Designing an antibody Fv against a Haliotis barrier-to-autointegration factor B-like protein

A largely helical surface that mixes acids and lysines with exposed tyrosines poses an awkward chemical problem: a binder must cover the nonpolar parts without stripping water from charges it cannot pair. The site on this target, barrier-to-autointegration factor B-like from Haliotis, was such a surface. Nothing was tested at the bench; all structures and effects on binding were computed.

Target sequence: MAGQREPNDPTTSQKHENFGTNSMKGKLVTALPGIGDTYGANLKKNGYEMASQVLGQFLVLKTNEEDFALWLYKTAKVDEHNAKKCYKALKEWYDRFG

Starting antibody: VH: QVQLQQWGAGLLKPSETLSLTCGVYGETHYLDVWSWVRQPPGKRLEWIGEIVGSVYTDYHPSLKSRVTISLDMSKNQFSLNLTSVTAADTAVYFCARANRSESPTFDPWGQGTLVTVSS VL: DIQMTQSPSFVSASVGDRVTITCRASQGIDDLLAWYQQKPGKAPKLVIYAASNLESGVPSRFSGSGSGTEFTLTISSLQPEDFATYYCQHHSDIASFGQGTKLEIK

Predicted starting complex, target first:
């Protein structure tokens, strides 16, 4: 019962659309909406190079938005706006394919 | 709108433990980052560490062995303990929130507490 | 970690002057840089965030620019209340502050 998908907030980016409709295989963390070069480098420094690894953590945290956003801050200093972008993209992927 | 007010002892002897508390007044958010920053007289600001979500702490590597930051959510207070102080720990200590839509900046700040370690 | 280096350390200027302060990061930090104003005996006050965005309530004579490793804070027409010490700051694993630029009245 997926029902309705929330649109990406005021802006839909090419990254968001590409992520939501495509395989996650082989994609770097910088393919995740909200994760640019600086946040991606921080994630890589902590062992998270691939988007699939971040998805893994999203699942370990039971898709909980607050826990995932806290983890992104702890791991890569990701701000709350960008953490919400990343969460939304992963949640939409999960709702479609999980 | 959040305000910070801090308190604790300002005069210590070498080897004692510095203990400061910061009270948080106003609305808070689950991603609010509660931080301690210090400023030795006439020198730059030095980040000590932070706590977020009551369990996630990060400390400056040079202080990590001596620092504990704790958050009491029931009292809306967070604290700094710095053990085994020396004269090098003399500074004005500030609590601050890092709560922004991008990489954390510090706003608001507590009023500051001068901590002097006698020799 | 990332070191922030400010120049000059000291500026002596008159009311009405244009003042520019520079901050350099030891590594690229995109636009993830803030500027603070600190007056004696007071806590720092946020002036600029994300390199170029003016914090609410800060006069429009303040502006910031830069990305990557080099950033500037400019005060277009110095006022008496602007005499203070200015710090740049970036937060990666730790928060790193510049050494400060003290702006004094000439």
């Amino acid at each position: 019962m997926a029902g309705q998908r929330e649109p990406n907030d005021p802006t839909t980016s090419q990254k968001h659309e590409n992520f939501g409709t495509n395989s996650m295989k082989g994609k770097l963390v910088t393919a995740l909406p909200g994760i640019g070069d600086t946040y991606g480098a921080n994630l890589k420094k902590n062992g998270y190079e691939m988007a699939s690894q971040v998805l893994g953590q999203f699942l370990v945290l039971k898709t909980n938005e607050e826990d995932f956003a806290l983890w992104l801050y702890k791991t890569a200093k990701v701000d709350e706006h960008n953490a919400k972008k990343c969460y939304k993209a992963l949640k939409e992927w999960y709702d479609r394919f999980g | 709108q959040v305000q910070l007010q801090q308190w604790g002892a300002g005069l210590l002897k070498p080897s004692e433990t510095l203990s400061l508390t910061c009270g948080v007044y106003g609305e808070t958010h689950y991603l609010d980052v509660w931080s301690w920053v210090r400023q030795p007289p006439g020198k730059r600001l030095e980040w000590i560490g932070e706590i977020v979500g009551s369990v996630y702490t990060d400390y400056h590597p040079s202080l990590k062995s001596r620092v504990t930051i704790s958050l009491d959510m029931s009292k809306n207070q967070f604290s700094l303990n710095l053990t085994s102080v020396t004269a090098a720990d003399t500074a004005v200590y500030f609590c601050a929130r890092a709560n922004r839509s991008e990489s954390p900046t510090f706003d608001p700040w507590g009023q500051g507490t001068l901590v002097t370690v006698s020799s | 970690d990332i070191q922030m280096t400010q120049s000059p350390s000291f500026v002596s200027a008159s009311v009405g002057d244009r003042v520019t302060i520079t901050c350099r990061a030891s590594q690229g930090i995109d636009d993830l840089l803030a500027w603070y104003q600190q007056k004696p005996g007071k806590a720092p006050k946020l002036v600029i965030y994300a390199a170029s965005n003016l914090e609410s309530g800060v006069p429009s004579r303040f502006s910031g620019s830069g990305s990557g490793t080099e950033f500037t804070l400019t005060i277009s027409s110095l006022q008496p209340e602007d005499f203070a010490t200015y710090y740049c700051q970036h937060h990666s694993d730790i928060a790193s502050f510049g050494q400060g630029t003290k702006l004094e009245i000439k």

Numbering ran sequentially along each chain, not by an antibody scheme. Antibody residues carry the label heavy or light. Each trial mutated the working design, the best so far, and was compared with it.

Trial 1. The heavy p.Glu50Asp and p.Ser101Asp variant was predicted to bind worse. Heavy Glu50, in CDR-H2, had packed against and hydrogen-bonded to target Tyr73 and formed a salt bridge with Lys77; heavy Ser101 had grazed target Asp79 and His81. No reliable pose emerged, so shortened reach at 50 and charge repulsion at 101 remained conjectures.

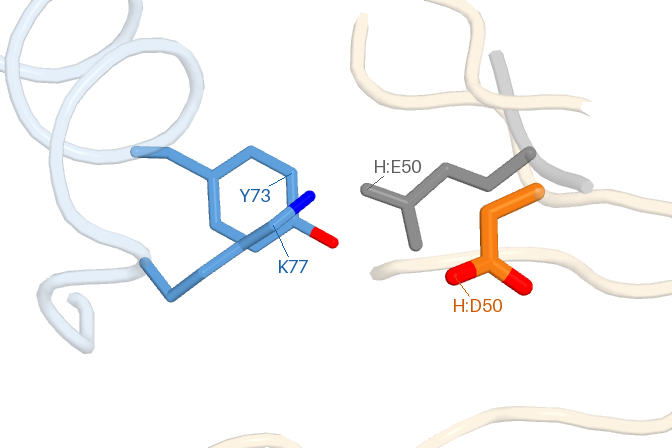
Heavy p.Glu50Asp near target Tyr73 and Lys77, with the old side chain gray, the new one orange and target residues blue. The close-ups each come from a single predicted structure, whose polar contacts are dashed; the discussion ignores those that don't recur across predictions.

Trial 2. The model estimated that light p.Asp93Asn diminished binding. This CDR-L3 aspartate had paired with target Lys45. The variant could not be placed confidently, but asparagine keeps the size while removing the charge, suggesting that the salt bridge mattered.

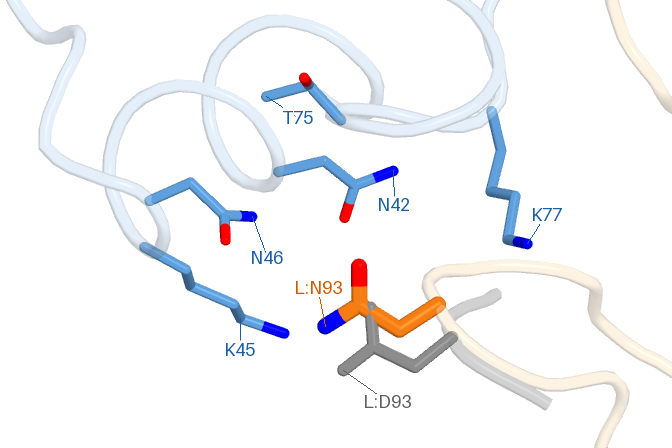
Light p.Asp93Asn with target Asn42, Lys45 and Lys77.

Trial 3. With heavy p.Val33Phe and p.Arg100Gln, the antibody was a weaker predicted binder than the working design. Heavy Val33, in CDR-H1, had rested against target Tyr73, while heavy Arg100 had only brushed target Asp79 and Glu80. The new pose was uncertain; crowding or the lost positive charge could have been responsible.

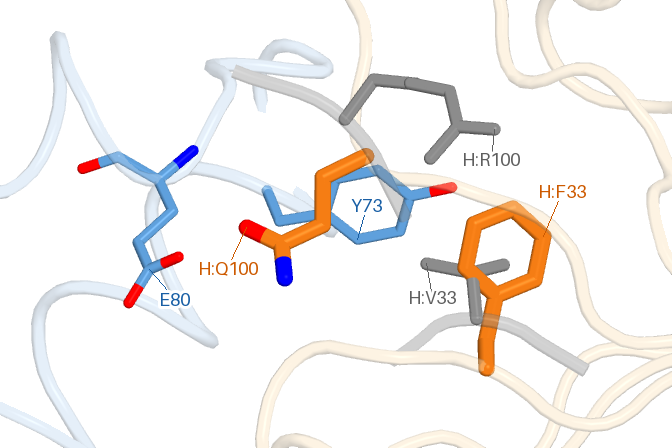
Heavy p.Val33Phe and p.Arg100Gln with target Tyr73 and Glu80.

Trial 4. The variant combining heavy p.Asp58Gly and light p.Ser92Lys was expected to bind less well. Glycine removed the CDR-H2 acid that had paired with target Lys77, and lysine added positive charge where serine had lightly touched that same residue. Both seemed electrostatically unfavorable, though no dependable structure showed it.

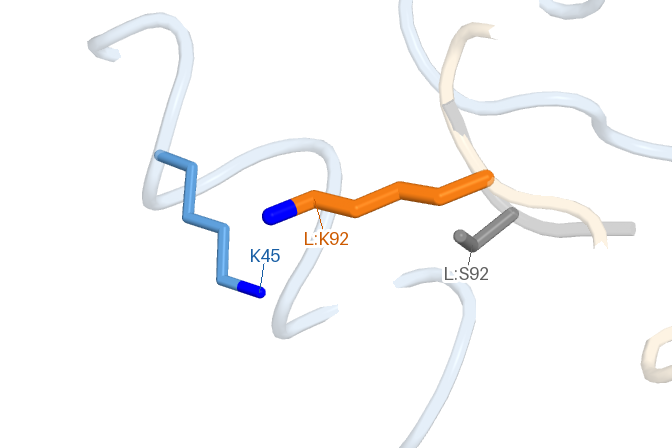
Light p.Ser92Lys with target Lys45.

Trial 5. Heavy p.Asp58Gln alone reduced binding in the model's estimate. Again the pose was unresolved. Glutamine can hydrogen-bond but cannot replace a salt bridge to target Lys77, so this position appeared to need its charge.

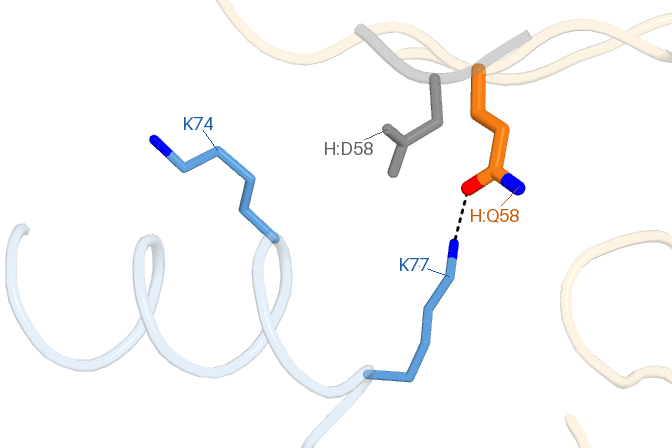
Heavy p.Asp58Gln with target Lys74 and Lys77.

Trial 6. Heavy p.His29Asp with p.Tyr30Phe gave a weaker computed binder. In CDR-H1, heavy His29 had skimmed target Glu80 and heavy Tyr30 had leaned on target Glu66. The mutations added an acid and removed a hydroxyl near those carboxylates, but without a trustworthy pose the cause stayed open.

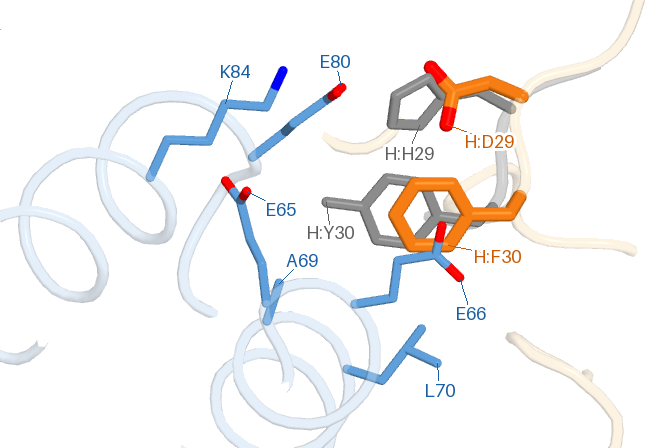
Heavy p.His29Asp and p.Tyr30Phe with target residues including Glu66 and Glu80.

Trial 7. The heavy p.Val33Arg and light p.Ser92Gly variant was predicted to bind worse. A long, charged side chain replaced the compact valine against target Tyr73, while glycine may have loosened CDR-L3 near target Lys77. The model found no convincing arrangement to distinguish these effects.

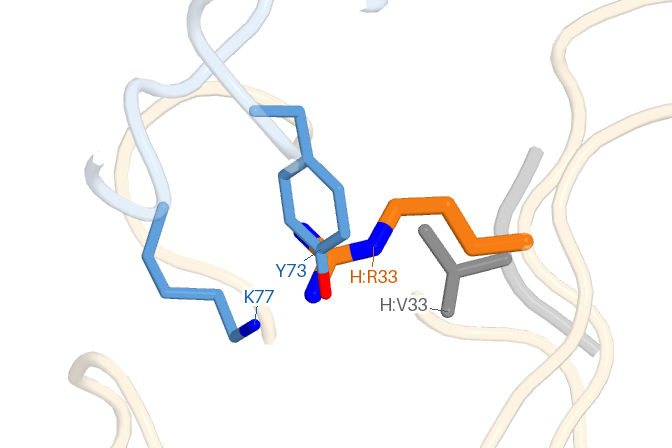
Heavy p.Val33Arg, laid onto the earlier design's pose, with target Tyr73 and Lys77.

Trial 8. The model estimated that heavy p.His29Trp and p.Glu50Val together weakened binding. Tryptophan added bulk at a marginal contact with target Glu80. Valine could make neither the glutamate's hydrogen bond to target Tyr73 nor its salt bridge to Lys77, a plausible cost, although the pose was undetermined.

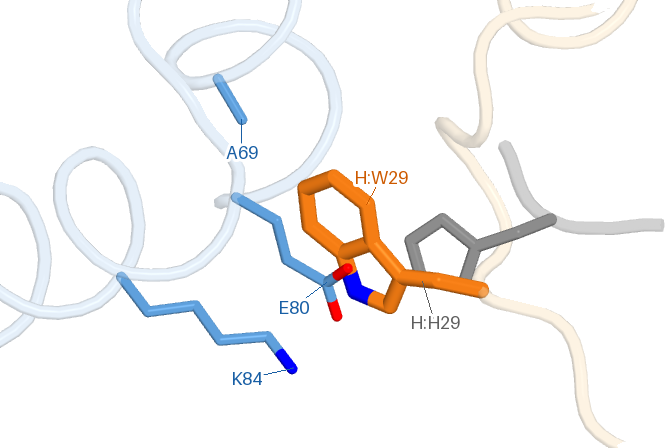
Heavy p.His29Trp with target Ala69, Glu80 and Lys84.

Trial 9. Set against the working design, the light p.Asp30Leu and p.Asp93Gln variant was a poorer predicted binder. The two acids had supplied a CDR-L1 hydrogen bond to target Thr38 and the salt bridge to target Lys45. No firm pose resulted, but neutralizing light 93 had already proved costly in trial 2.

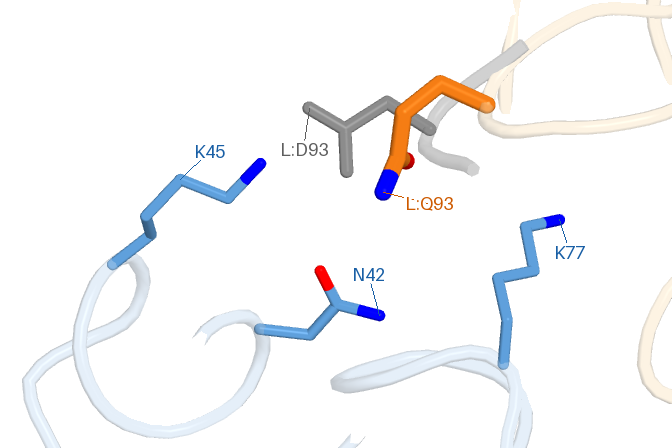
Light p.Asp93Gln with target Asn42, Lys45 and Lys77.

Trial 10. The heavy p.Val33Ile and p.Tyr56Phe variant was expected to bind less tightly. The original residues had packed against target Tyr73 and Lys74, respectively. Adding one carbon and removing one hydroxyl were conservative changes, and with no credible pose, the contacts did not explain the decline.

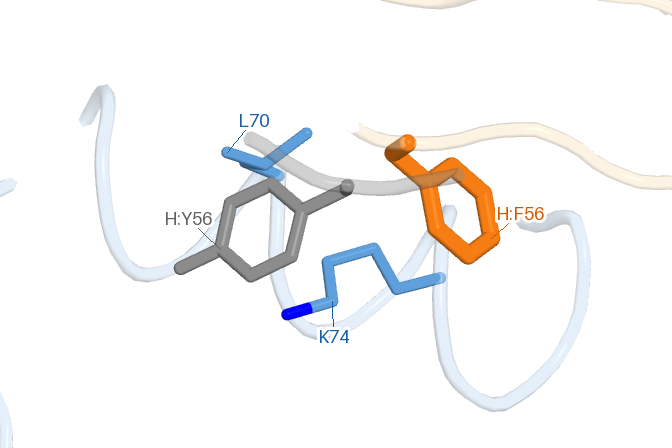
Heavy p.Tyr56Phe with target Leu70 and Lys74.

Trial 11. Light p.Ser92Arg with p.Asp93Asn lowered the model's estimate of binding. The pair made CDR-L3 more positive near target Lys45 and Lys77, and left the pose in doubt. Since the asparagine had been unfavorable alone, arginine's contribution was unclear. The starting antibody remained the working design.

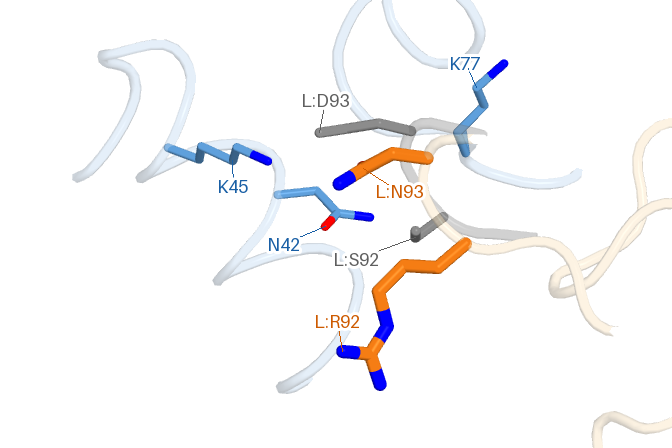
Light p.Ser92Arg and p.Asp93Asn with target Asn42, Lys45 and Lys77.

Trial 12. The heavy p.Leu31Arg variant was a far stronger predicted binder than the working design. This CDR-H1 leucine had packed against target Ala69, Leu70 and Glu80. Arginine kept the Leu70 contact, lay against Glu66 and formed salt bridges with both Glu66 and Asp67. Its hydrocarbon stem and charged tip apparently suited a nonpolar patch bordered by acids. Elsewhere, heavy Arg100 gained packing and a salt bridge with target Glu80, while heavy Glu50 lost its bridge to target Lys77. This variant became the working design.

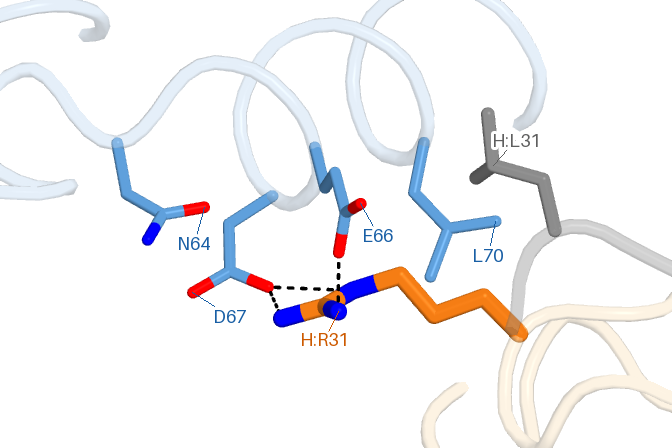
Heavy p.Leu31Arg, with the old binder laid onto the new pose, beside target Asn64, Glu66, Asp67 and Leu70.

Trial 13. The light p.Leu32Val and p.His91Val variant was predicted to bind far worse and was set aside. Light 32 still touched target Thr38 and Tyr39, light 91 still touched Lys77, and heavy Glu50 even regained its salt bridge. The contacts therefore did not explain the loss; perhaps the smaller valines filled the space less snugly.

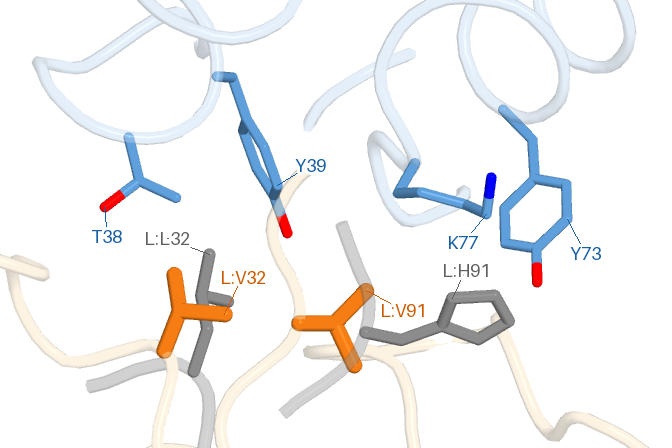
Light p.Leu32Val and p.His91Val with target Thr38, Tyr39, Tyr73 and Lys77.

Trial 14. The model estimated that heavy p.Ala98Val and p.Ser103Gly, both in CDR-H3, boosted binding. Valine packed against target Tyr73, which alanine had scarcely reached. Glycine made a backbone hydrogen bond to target Asp79, which serine had only grazed, possibly because the loop could now bend more freely. Heavy Glu102 gained packing with target His81, and heavy Pro104 lost it with Lys77. Both mutations were carried forward, their shares unseparated.

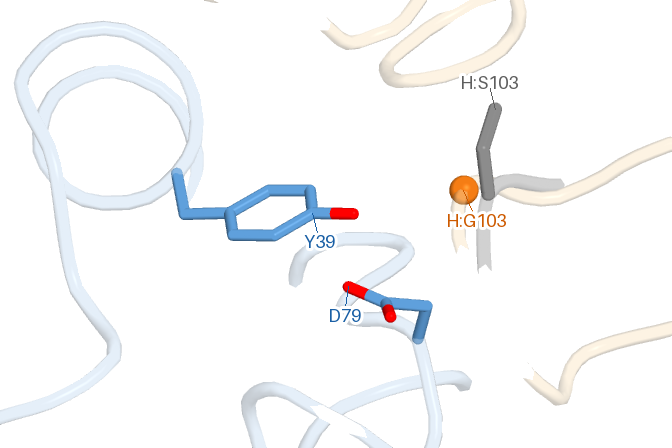
Heavy p.Ser103Gly with target Tyr39 and Asp79.

Trial 15. Light p.Leu33Val with p.Ser92Val made a stronger predicted binder. Light 33 had no steady target contact before or after. Light Val92 kept the backbone hydrogen bond that serine had by then formed with target Asn42 and added packing against Thr38, while heavy Ser101 gained a backbone-to-backbone hydrogen bond with target Glu80. A small nonpolar group plausibly suited Thr38's methyl, though valine was never tried alone. Both mutations joined the working design.

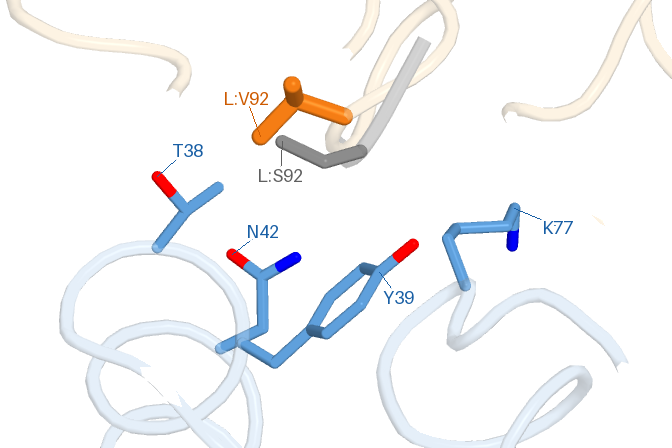
Light p.Ser92Val with target Thr38, Tyr39, Asn42 and Lys77.

Trial 16. The heavy p.Arg31Leu and p.Asp58Asn variant was expected to bind far worse and was discarded. Leucine retained packing with target Glu66 and Leu70 but lost both salt bridges, and asparagine merely brushed target Lys74 and Lys77. Light Asp93 traded its bridge to target Lys45 for a backbone hydrogen bond to Lys77, while heavy Tyr30 and Ser101 lost hydrogen bonds to target Asp67 and Glu80. As trials 5 and 12 had suggested, both charges seemed to matter.

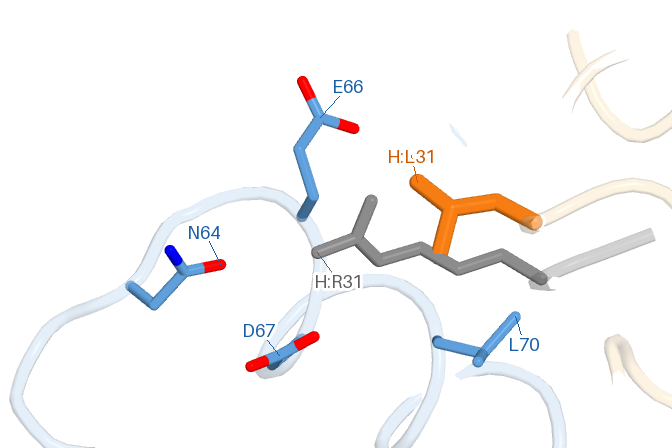
Heavy p.Arg31Leu with target Asn64, Glu66, Asp67 and Leu70.

Trial 17. By the model's estimate, heavy p.Tyr30Lys and p.Thr105Ser left binding about the same. Lysine gave up the tyrosine's hydrogen bond to target Asp67 and found no steady partner; heavy 105 had none either way. Heavy Ser101 also lost its bond to target Glu80. Those bonds appeared dispensable here, and the working design was kept.

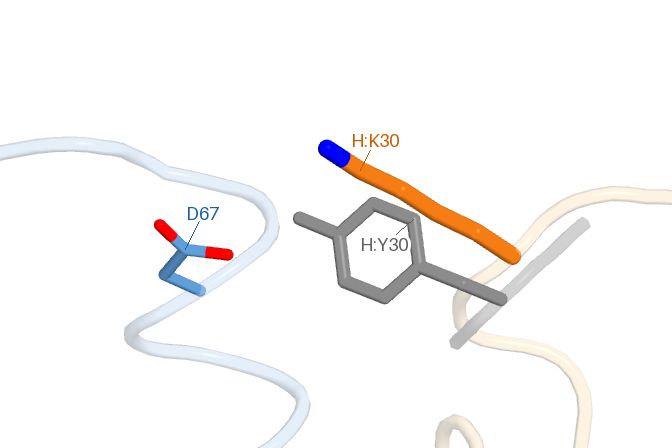
Heavy p.Tyr30Lys with target Asp67.

The best design was that of trial 15, carrying heavy p.Leu31Arg, p.Ala98Val and p.Ser103Gly and light p.Leu33Val and p.Ser92Val. It was predicted to bind far better than the start, with a confidently modelled interface.

Final antibody: VH: QVQLQQWGAGLLKPSETLSLTCGVYGETHYRDVWSWVRQPPGKRLEWIGEIVGSVYTDYHPSLKSRVTISLDMSKNQFSLNLTSVTAADTAVYFCARVNRSEGPTFDPWGQGTLVTVSS VL: DIQMTQSPSFVSASVGDRVTITCRASQGIDDLVAWYQQKPGKAPKLVIYAASNLESGVPSRFSGSGSGTEFTLTISSLQPEDFATYYCQHHVDIASFGQGTKLEIK

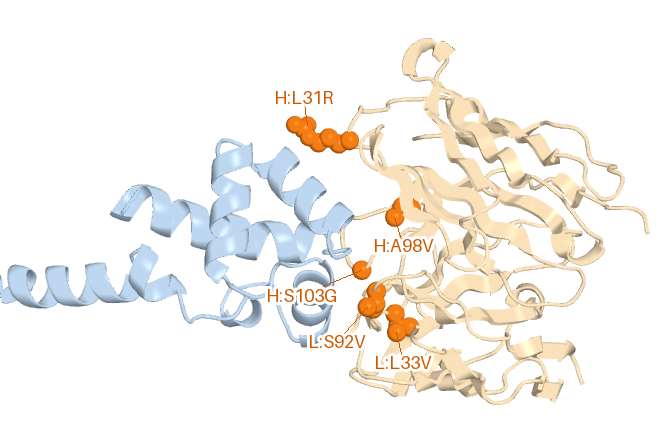
The final complex, with the target pale blue, the binder pale orange and side chains differing from the start as orange spheres.

The predictions favored charges placed precisely opposite their partners. The clearest cases were arginine at heavy 31 for target Glu66 and Asp67, aspartate at heavy 58 for Lys77, and aspartate at light 93 for Lys45. Heavy Glu50 and Arg100 paired with target Lys77 and Glu80, though neither was mutated alone.

They also favored close packing around target Tyr73 from heavy Val33, Val98 and Pro104, with hydrogen bonds from heavy Glu50 and light His91. Heavy Val52 and Tyr56 covered target Lys74, light Leu32 and Val92 covered Thr38, and heavy Gly103 offered its backbone to Asp79.

The clearest thing to avoid was neutralizing heavy 31, heavy 58 or light 93. On weaker evidence from paired mutations, the predictions also disfavored enlarging heavy 33, shortening heavy 50, shrinking light 32 and 91 together, and putting positive charge at light 92, near the target's lysines.